Antibody variants against bacterial large ribosomal subunit protein bL21

Target, bL21: MYAIIETGGKQYKVSQGDVIEVELIEAKRHVTFDKVLLISEDGKPEIGTPYVKGAKVSAKVLDTGKDVKVTTFKFKHKTNYHRTIGHRQPFTRVEIEEVKHGA

Starting antibody Fv, numbered sequentially along each chain: VH: QVQLVQSGAEVKKPGASVKVSCKAFGYTFTKYNIHWVRQAPGQGLEWVGWILTDVDYANYAQKFQGRVTMTRDTSISTAYMELSRLRSDDTAVYYCARGLDWIALNTALDYWGQGTMVTVSS VL: DIQMTQSPSSVSASVGDRVTIACRASQSINNRLNWYQQRPGKAPQLLIYAASFLQSGVPSRFSGSGSGTDFTLTINSLQPEDFATYYCQQYYGRESTFGGGTKLEIK

Predicted starting complex, target first:
């Protein structure tokens, strides 16, 4: 069984026990994703229009952080200077606990 | 090992439809999305959309909404893309590609079909 | 819709050179960027996913970096087989888009 959830403007295919990195959300111990586009169980889909009513995906917040540096150019006042400076992109890492059908 | 094999070249007149097939080999077809990408002669790549393969659920680029339909037949591990109301600017090579979806459904395309040339001319 | 701008549109370089190709997004896409190589008459091939991860079987002379809006593909010690067109692809938004491509000519 899996669901397709929408969070941070992105769609994720998730099953119980999956660990995913989503756009940064407010730090909490648990999060519930209620924008569920689809649930599929044994190849039998429950498709939302656009969201499956009452469907929820619960997850445990593991941590928050930055996974990859952002490349940027900088100019120093004294010289024309180009260097790559990474900016870590914020994310929330979660473990999927349960995919619940709608009522 | 992993291979996507597409149907042969097509020549169509404006206003017609074309249906391109993409048969998957060497992996479990229903575990990966199929994306469609086109390339006009001498031009860059243009994403058309993706379809889930275990169910009929697709996501199309807005440009193709209303003209494209993506389907699949799991019994023969085959995905299809149909483009209707063809115009001369639909002339392109159409590729199918397998998507990795470990983060998001619109992900990296790790294996590509050989491409299908669709020519639209009067 | 997220626009991807590649530069340069073409580059000539010699075998052994270091080549850098840039890709810029019209908005932040975090690390949701792939690089593809397309040799003449062939389907594209995945080189790099998630901005910096090398696909299996891709030579280590290829590397990717960047996050947010500015990304680079680097080829260290250019080889004759690297003659191709290179595309970036964002997969951050609902619709994926490709850059315009960079044609690499070996000279």
């Amino acid at each position: 069984m899996y669901a397709i959830i929408e969070t941070g403007g992105k769609q994720y295919k998730v099953s119980q026990g999956d660990v995913i990195e989503v756009e940064l959300i407010e730090a909490k111990r648990h999060v519930t994703f209620d924008k569920v586009l689809l649930i599929s169980e044994d190849g039998k889909p429950e498709i939302g229009t656009p969201y499956v009513k009452g469907a929820k995906v619960s997850a445990k917040v593991l941590d928050t952080g930055k996974d990859v540096k952002v490349t940027t150019f900088k100019f120093k006042h004294k010289t024309n200077y180009h260097r790559t400076i990474g900016h870590r992109q914020p994310f929330t890492r979660v473990e999927i606990e349960e995919v619940k059908h709608g009522a | 090992q992993v291979q996507l094999v597409q149907s042969g070249a097509e020549v169509k007149k404006p206003g017609a439809s074309v249906k391109v097939s993409c048969k998957a080999f060497g992996y479990t077809f229903t575990k990966y999305n199929i994306h469609w990408v086109r390339q006009a002669p001498g031009q860059g790549l243009e994403w058309v959309g993706w379809i889930l393969t275990d169910v009929d659920y697709a996501n199309y680029a807005q440009k193709f909404q209303g003209r494209v339909t993506m389907t699949r037949d799991t019994s023969i591990s085959t995905a299809y893309m149909e483009l209707s109301r063809l115009r001369s600017d639909d002339t392109a090579v159409y590729y199918c590609a397998r998507g990795l979806d470990w983060i998001a459904l619109n992900t990296a395309l790790d294996y590509w079909g050989q491409g299908t040339m669709v020519t639209v001319s009067s | 819709d997220i626009q991807m701008t590649q530069s340069p549109s073409s580059v000539s370089a010699s075998v052994g050179d270091r080549v850098t190709i840039a890709c810029r997004a019209s908005q932040s896409i975090n690390n949701r960027l792939n690089w593809y190589q397309q040799r003449p008459g062939k389907a594209p091939q995945l080189l790099i996913y998630a901005a910096s991860f090398l696909q299996s079987g891709v030579p280590s002379r290829f590397s990717g970096s960047g996050s947010g809006t500015d990304f680079t593909l680097t080829i260290n010690s250019l080889q004759p087989e690297d003659f191709a067109t290179y595309y970036c692809q964002q997969y951050y938004g609902r619709e994926s888009t490709f850059g315009g491509g960079t044609k690499l000519e070996i000279k």

All structures and binding outcomes here were predicted from modeled complexes, and none was measured.

1. Heavy Y57D was expected to weaken binding. It replaced an aromatic ring in CDR-H2 with a short, acidic side chain. Neither this variant nor the starting design could be placed reliably on the target, so contacts could not explain the result. The starting design remained the parent sequence.

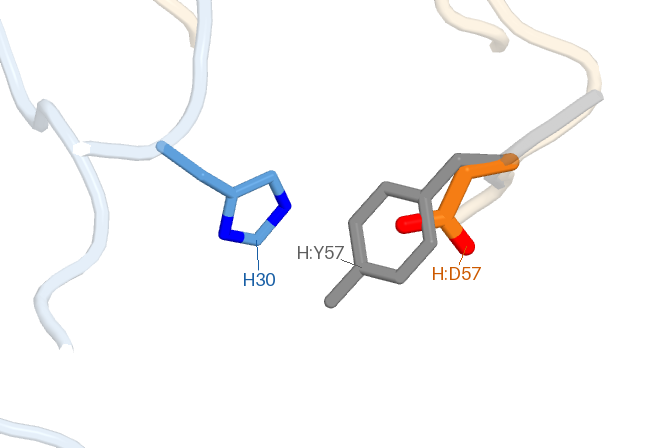
Heavy Y57D near target His30, with the old binder laid onto the new pose, the old side chain in gray, the new one in orange and the target in blue. These views use one predicted model apiece and draw its polar contacts as dashes; some don't hold up in repeat predictions, and the text doesn't count them.

2. Heavy V55Q: predicted binding deteriorated versus the parent sequence. A small hydrophobic side chain in CDR-H2 became longer and polar, but the binding geometry was again too uncertain to show why that mattered. Valine was retained.

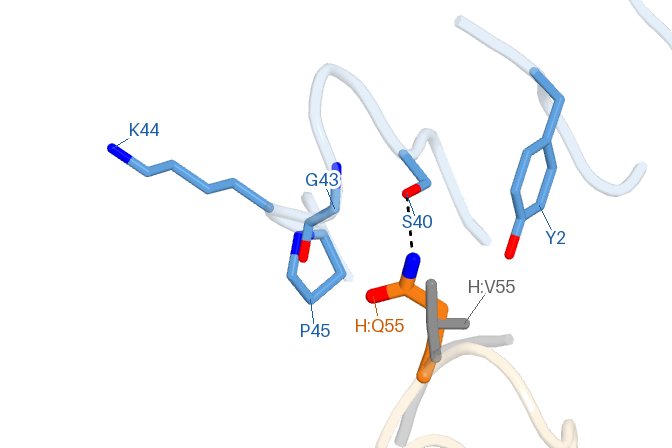
Heavy V55Q with target Tyr2, Ser40, Gly43, Lys44 and Pro45, the old binder laid onto the new pose.

3. Binding with light R32Y was predicted to improve greatly. The previously uncertain complex became well defined, with the CDR-L1 tyrosine lying against target Lys10 and hydrogen bonding to target Glu23. Arginine may have been repelled by the lysine, whereas tyrosine offered a neutral ring for its hydrocarbon stem and a hydroxyl for the nearby acid. This variant became the parent sequence.

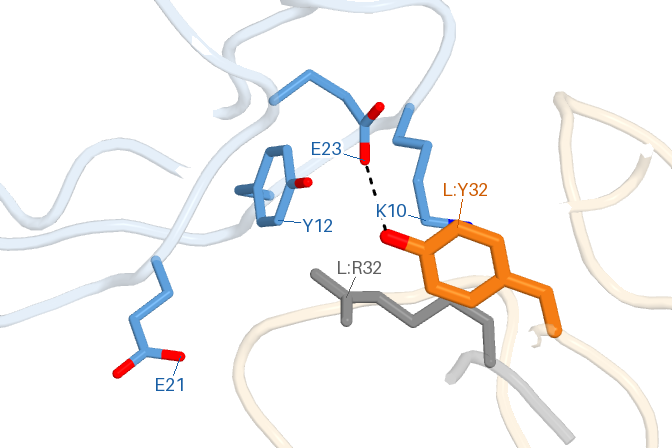
Light R32Y with target Lys10, Tyr12, Glu21 and Glu23.

4. Heavy N106E was modeled as a probable large impairment. In CDR-H3, the asparagine had only grazed target Lys10, while glutamate formed a salt bridge with target Arg83. The binder shifted, bringing heavy Trp102 against target Tyr81 and ending the packing of light Arg94 against target Gln11. The new salt bridge apparently did not repay the rearrangement, and the mutation was dropped.

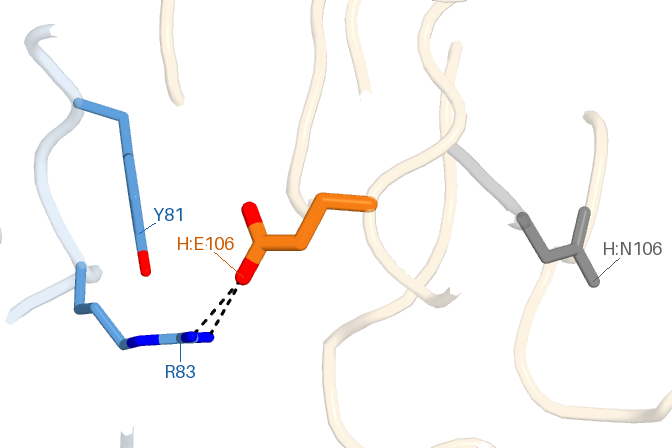
Heavy N106E with target Tyr81 and Arg83, the old binder laid onto the new pose.

5. Heavy D54L was expected to weaken binding sharply. The CDR-H2 aspartate had rested against target Tyr2, hydrogen bonded to it and formed a salt bridge with target Lys13. Leucine preserved only the packing, and light Arg94 also lost its contact with target Gln11. This suggested that the site needed polar interactions as well as a side chain to fill it. Aspartate stayed.

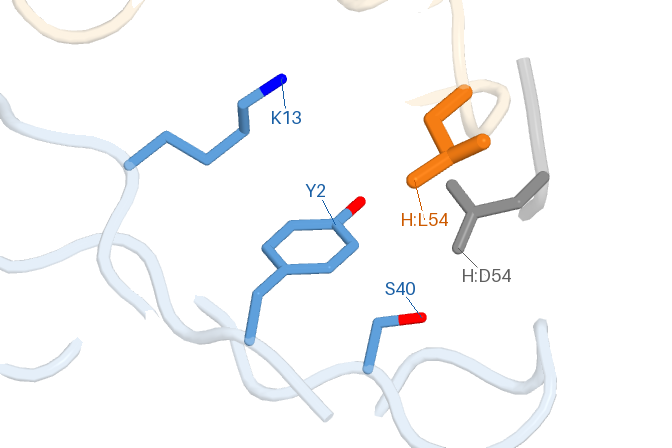
Heavy D54L with target Tyr2, Lys13 and Ser40.

6. Light G93S: computed binding deteriorated versus the parent sequence. The CDR-L3 glycine had brushed target Gly9 and Gln11, but serine found no lasting partner. Nearby, light Tyr91 lost its backbone hydrogen bond to target Lys10, and light Arg94 its packing against target Gln11. Adding even a small side chain may have disturbed the loop, and the mutation was not kept.

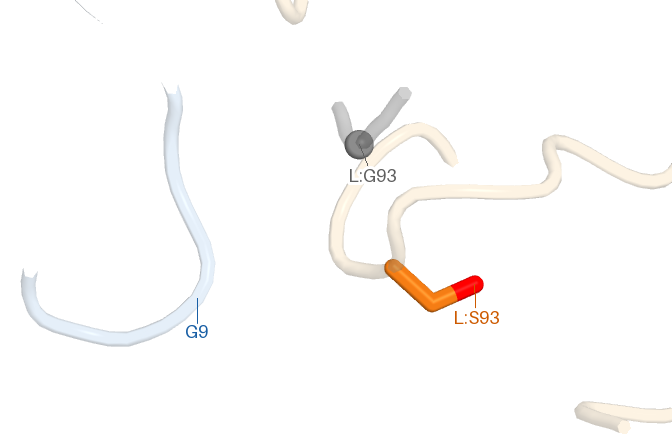
Light G93S with target Gly9.

7. Binding with heavy D54P/light Y32F was predicted to worsen greatly. Proline gave up the hydrogen bond to target Tyr2 and the salt bridge to target Lys13, and scarcely reached the former. Phenylalanine lay against target Lys10 and Glu23 but lacked the hydroxyl that had bonded to the acid. Heavy Tyr57, heavy Ala104 and light Tyr92 also lost contacts with target Ile4, Tyr12 and Lys10, respectively. Both mutations removed polar interactions, so the cost could not be assigned to either alone. Neither was retained.

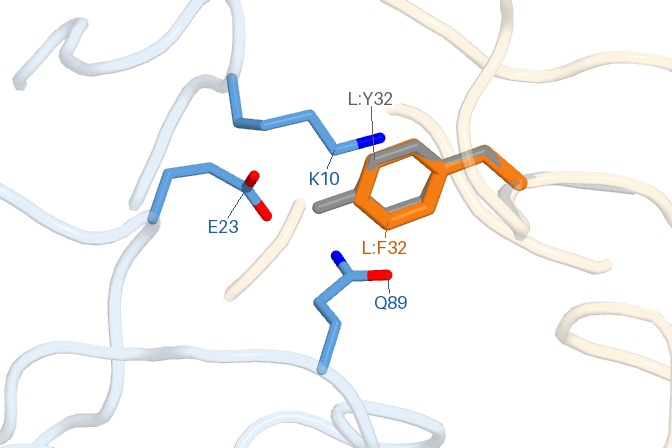
Light Y32F with target Lys10, Glu23 and Gln89, the old binder laid onto the new pose.

8. Heavy N106D was modeled as a probable severe impairment. A marginal contact with target Lys10 became a backbone hydrogen bond, but heavy Asp54 lost its salt bridge to target Lys13, and heavy Ile103 its packing against target Tyr12 and Ile20. Both acids tried here thus gained a local interaction while others were lost, suggesting that negative charge unsettled the loop's fit. Asparagine stayed.

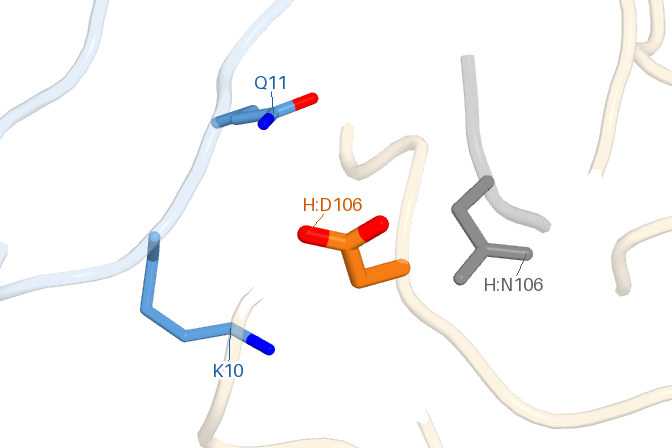
Heavy N106D with target Lys10 and Gln11.

9. Heavy D54W/L105M was expected to weaken binding greatly. In the parent sequence, heavy Asp54 had engaged target Tyr2 and Lys13, while heavy Leu105 in CDR-H3 had rested on target Ile4 and paired its backbone with target Gln11. The variant gave no trustworthy complex, so its contacts were unknown. Losing the aspartate was a plausible cause, given variant 5, but methionine's share could not be separated. Both mutations were discarded.

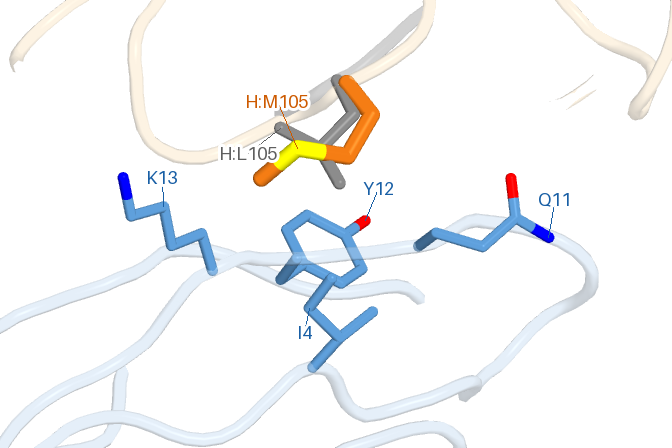
Heavy L105M with target Ile4, Gln11, Tyr12 and Lys13, the variant laid onto the earlier design's pose.

10. Heavy W102P/light G93S: predicted binding held roughly steady versus the parent sequence. Proline in CDR-H3 only skimmed target Lys13, as tryptophan had, and serine kept just a faint contact with target Gly9. The two neighboring light-chain contacts lost in variant 6 disappeared again, as did the packing of heavy Tyr57 against target Ile4. Since light G93S alone had been unfavorable, proline may have compensated, although the contacts did not show how. The pair was not carried forward.

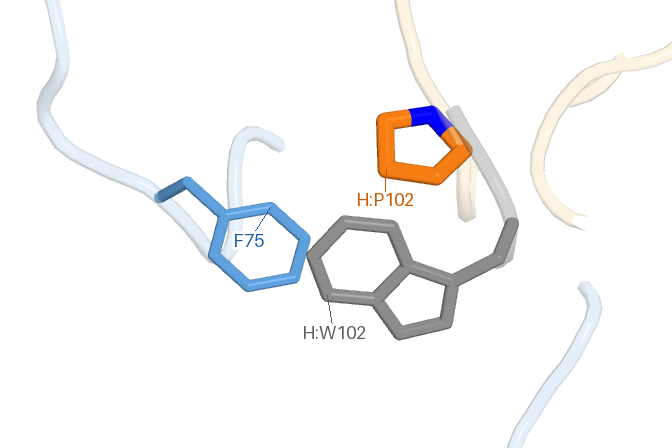
Heavy W102P with target Phe75.

11. Binding with light N31Y was predicted to hold about level. Asparagine and tyrosine both leaned against target Gln89 from CDR-L1. The larger ring gained no new partner, consistent with a tolerant position, and the parent sequence was unchanged.

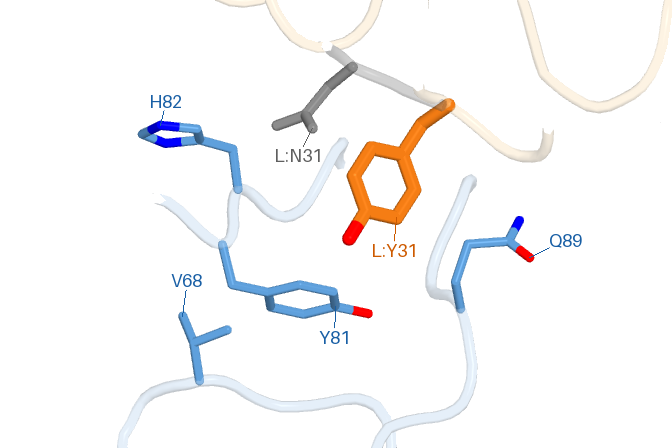
Light N31Y with target Val68, Tyr81, His82 and Gln89.

12. Heavy L105N was modeled as a probable large impairment. Asparagine lay against target Gln11 but lost leucine's backbone hydrogen bond to it and the packing against target Ile4. The binder shifted: heavy Ala104 met target Ile4, and heavy Asp101 replaced heavy Asp54 in the salt bridge to target Lys13. Heavy Ile103 lost both its backbone bond to target Lys13 and its contact with target Ile20. The hydrophobic leucine had probably held CDR-H3 in register with the target strand, and it was retained.

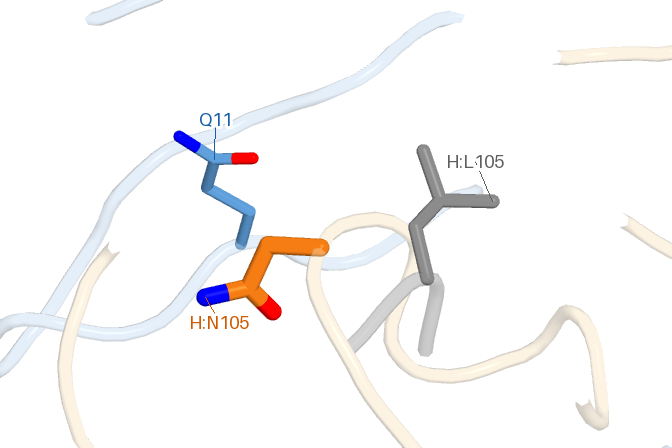
Heavy L105N with target Gln11, the old binder laid onto the new pose.

13. Heavy A104L/light R94S was expected to improve binding. Alanine in CDR-H3 had packed against target Tyr12 alone, whereas leucine also reached target Lys10 and Thr84. In CDR-L3, serine exchanged arginine's contact with target Gln11 for a backbone-to-backbone hydrogen bond with target Gly9, while light Tyr91 lost its backbone bond to target Lys10. Broader packing, the new bond or both could have accounted for the gain. The two mutations entered the parent sequence together.

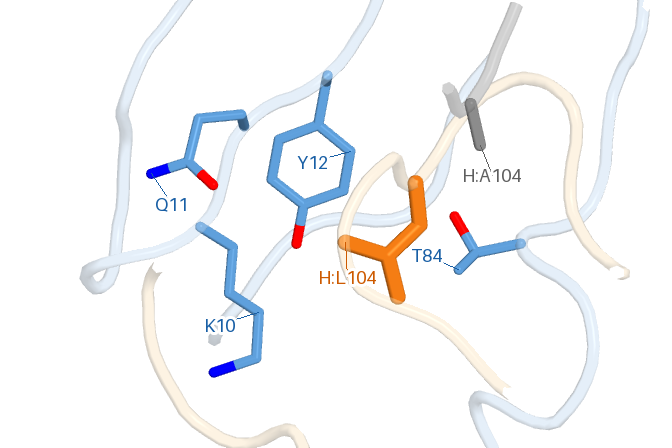
Heavy A104L with target Lys10, Gln11, Tyr12 and Thr84.

14. Heavy W102P: predicted binding improved over the parent sequence. In this background, tryptophan had rested against target His82 and Ile85. With proline the binder shifted, and the position made only glancing contact with target Lys13. Contacts therefore did not explain the gain. Proline may have restrained CDR-H3 in a favorable shape, which would also fit its apparent compensation in variant 10. The mutation was carried forward.

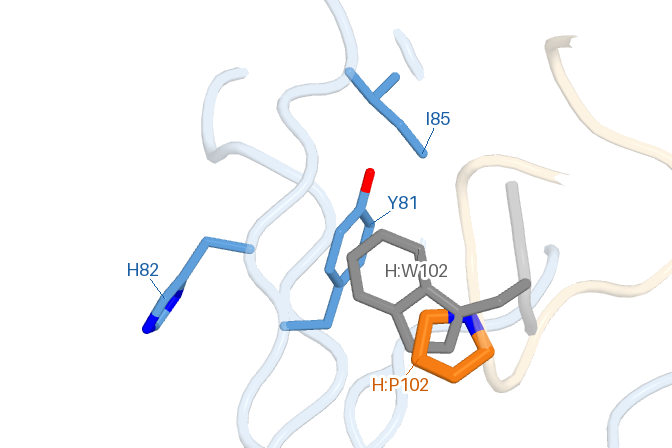
Heavy W102P with target Tyr81, His82 and Ile85.

15. Binding with heavy D101S/L104M was predicted to stay about the same. Within CDR-H3, serine lost aspartate's faint contact with target Arg83, and methionine covered target Lys10 and Tyr12 as leucine had. Heavy Asn106 and light Tyr91 gained backbone hydrogen bonds to target Lys10, and light Tyr32 added packing against target Glu23. These extra contacts brought no clear net benefit, and neither mutation was kept.

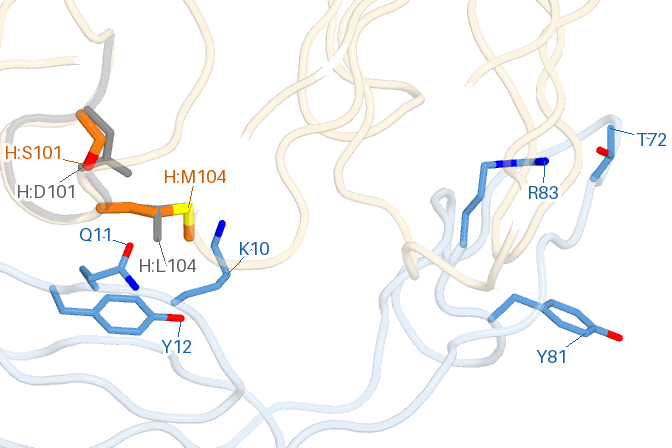
Heavy D101S/L104M with target Lys10, Gln11, Tyr12, Thr72, Tyr81 and Arg83.

The best design overall was variant 14, which carried heavy W102P/A104L and light R32Y/R94S. Its interface was modeled with confidence, and it was predicted to bind far better than the starting design.

Its sequence: VH: QVQLVQSGAEVKKPGASVKVSCKAFGYTFTKYNIHWVRQAPGQGLEWVGWILTDVDYANYAQKFQGRVTMTRDTSISTAYMELSRLRSDDTAVYYCARGLDPILLNTALDYWGQGTMVTVSS VL: DIQMTQSPSSVSASVGDRVTIACRASQSINNYLNWYQQRPGKAPQLLIYAASFLQSGVPSRFSGSGSGTDFTLTINSLQPEDFATYYCQQYYGSESTFGGGTKLEIK

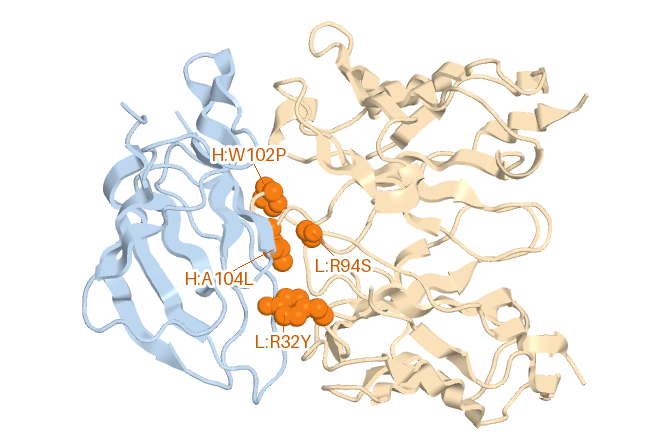
The whole final complex, with the target in pale blue, the binder in pale orange and the side chains that differ from the start as orange spheres.

The predictions favored a binder that paired its backbone with the target segment from Gly9 to Lys13 and covered the surrounding side chains with hydrophobic residues. Heavy Ile103 bonded to the backbone of target Lys13 and packed against target Tyr12 and Ile20, while heavy Leu105 bonded to target Gln11 and covered target Ile4. Between them, leucine or methionine at heavy 104 spanned target Lys10 and Tyr12, though neither was tested alone. Proline was preferred to tryptophan at heavy 102. Light Tyr92 and Ser94 continued the backbone bonding at target Lys10 and Gly9.

On the flanks, the models favored side chains that combined packing with a hydrogen bond: tyrosine at light 32 for target Lys10 and Glu23, and aspartate at heavy 54 for target Tyr2. Heavy Leu52, Val55 and Tyr57 supplied nonpolar surface for target Ile4, Pro45, Leu38 and Ile47. The predictions argued against acids at heavy 106, the polar replacements tried at heavy 55, 57 and 105, nonpolar replacements at heavy 54, and serine in place of light Gly93.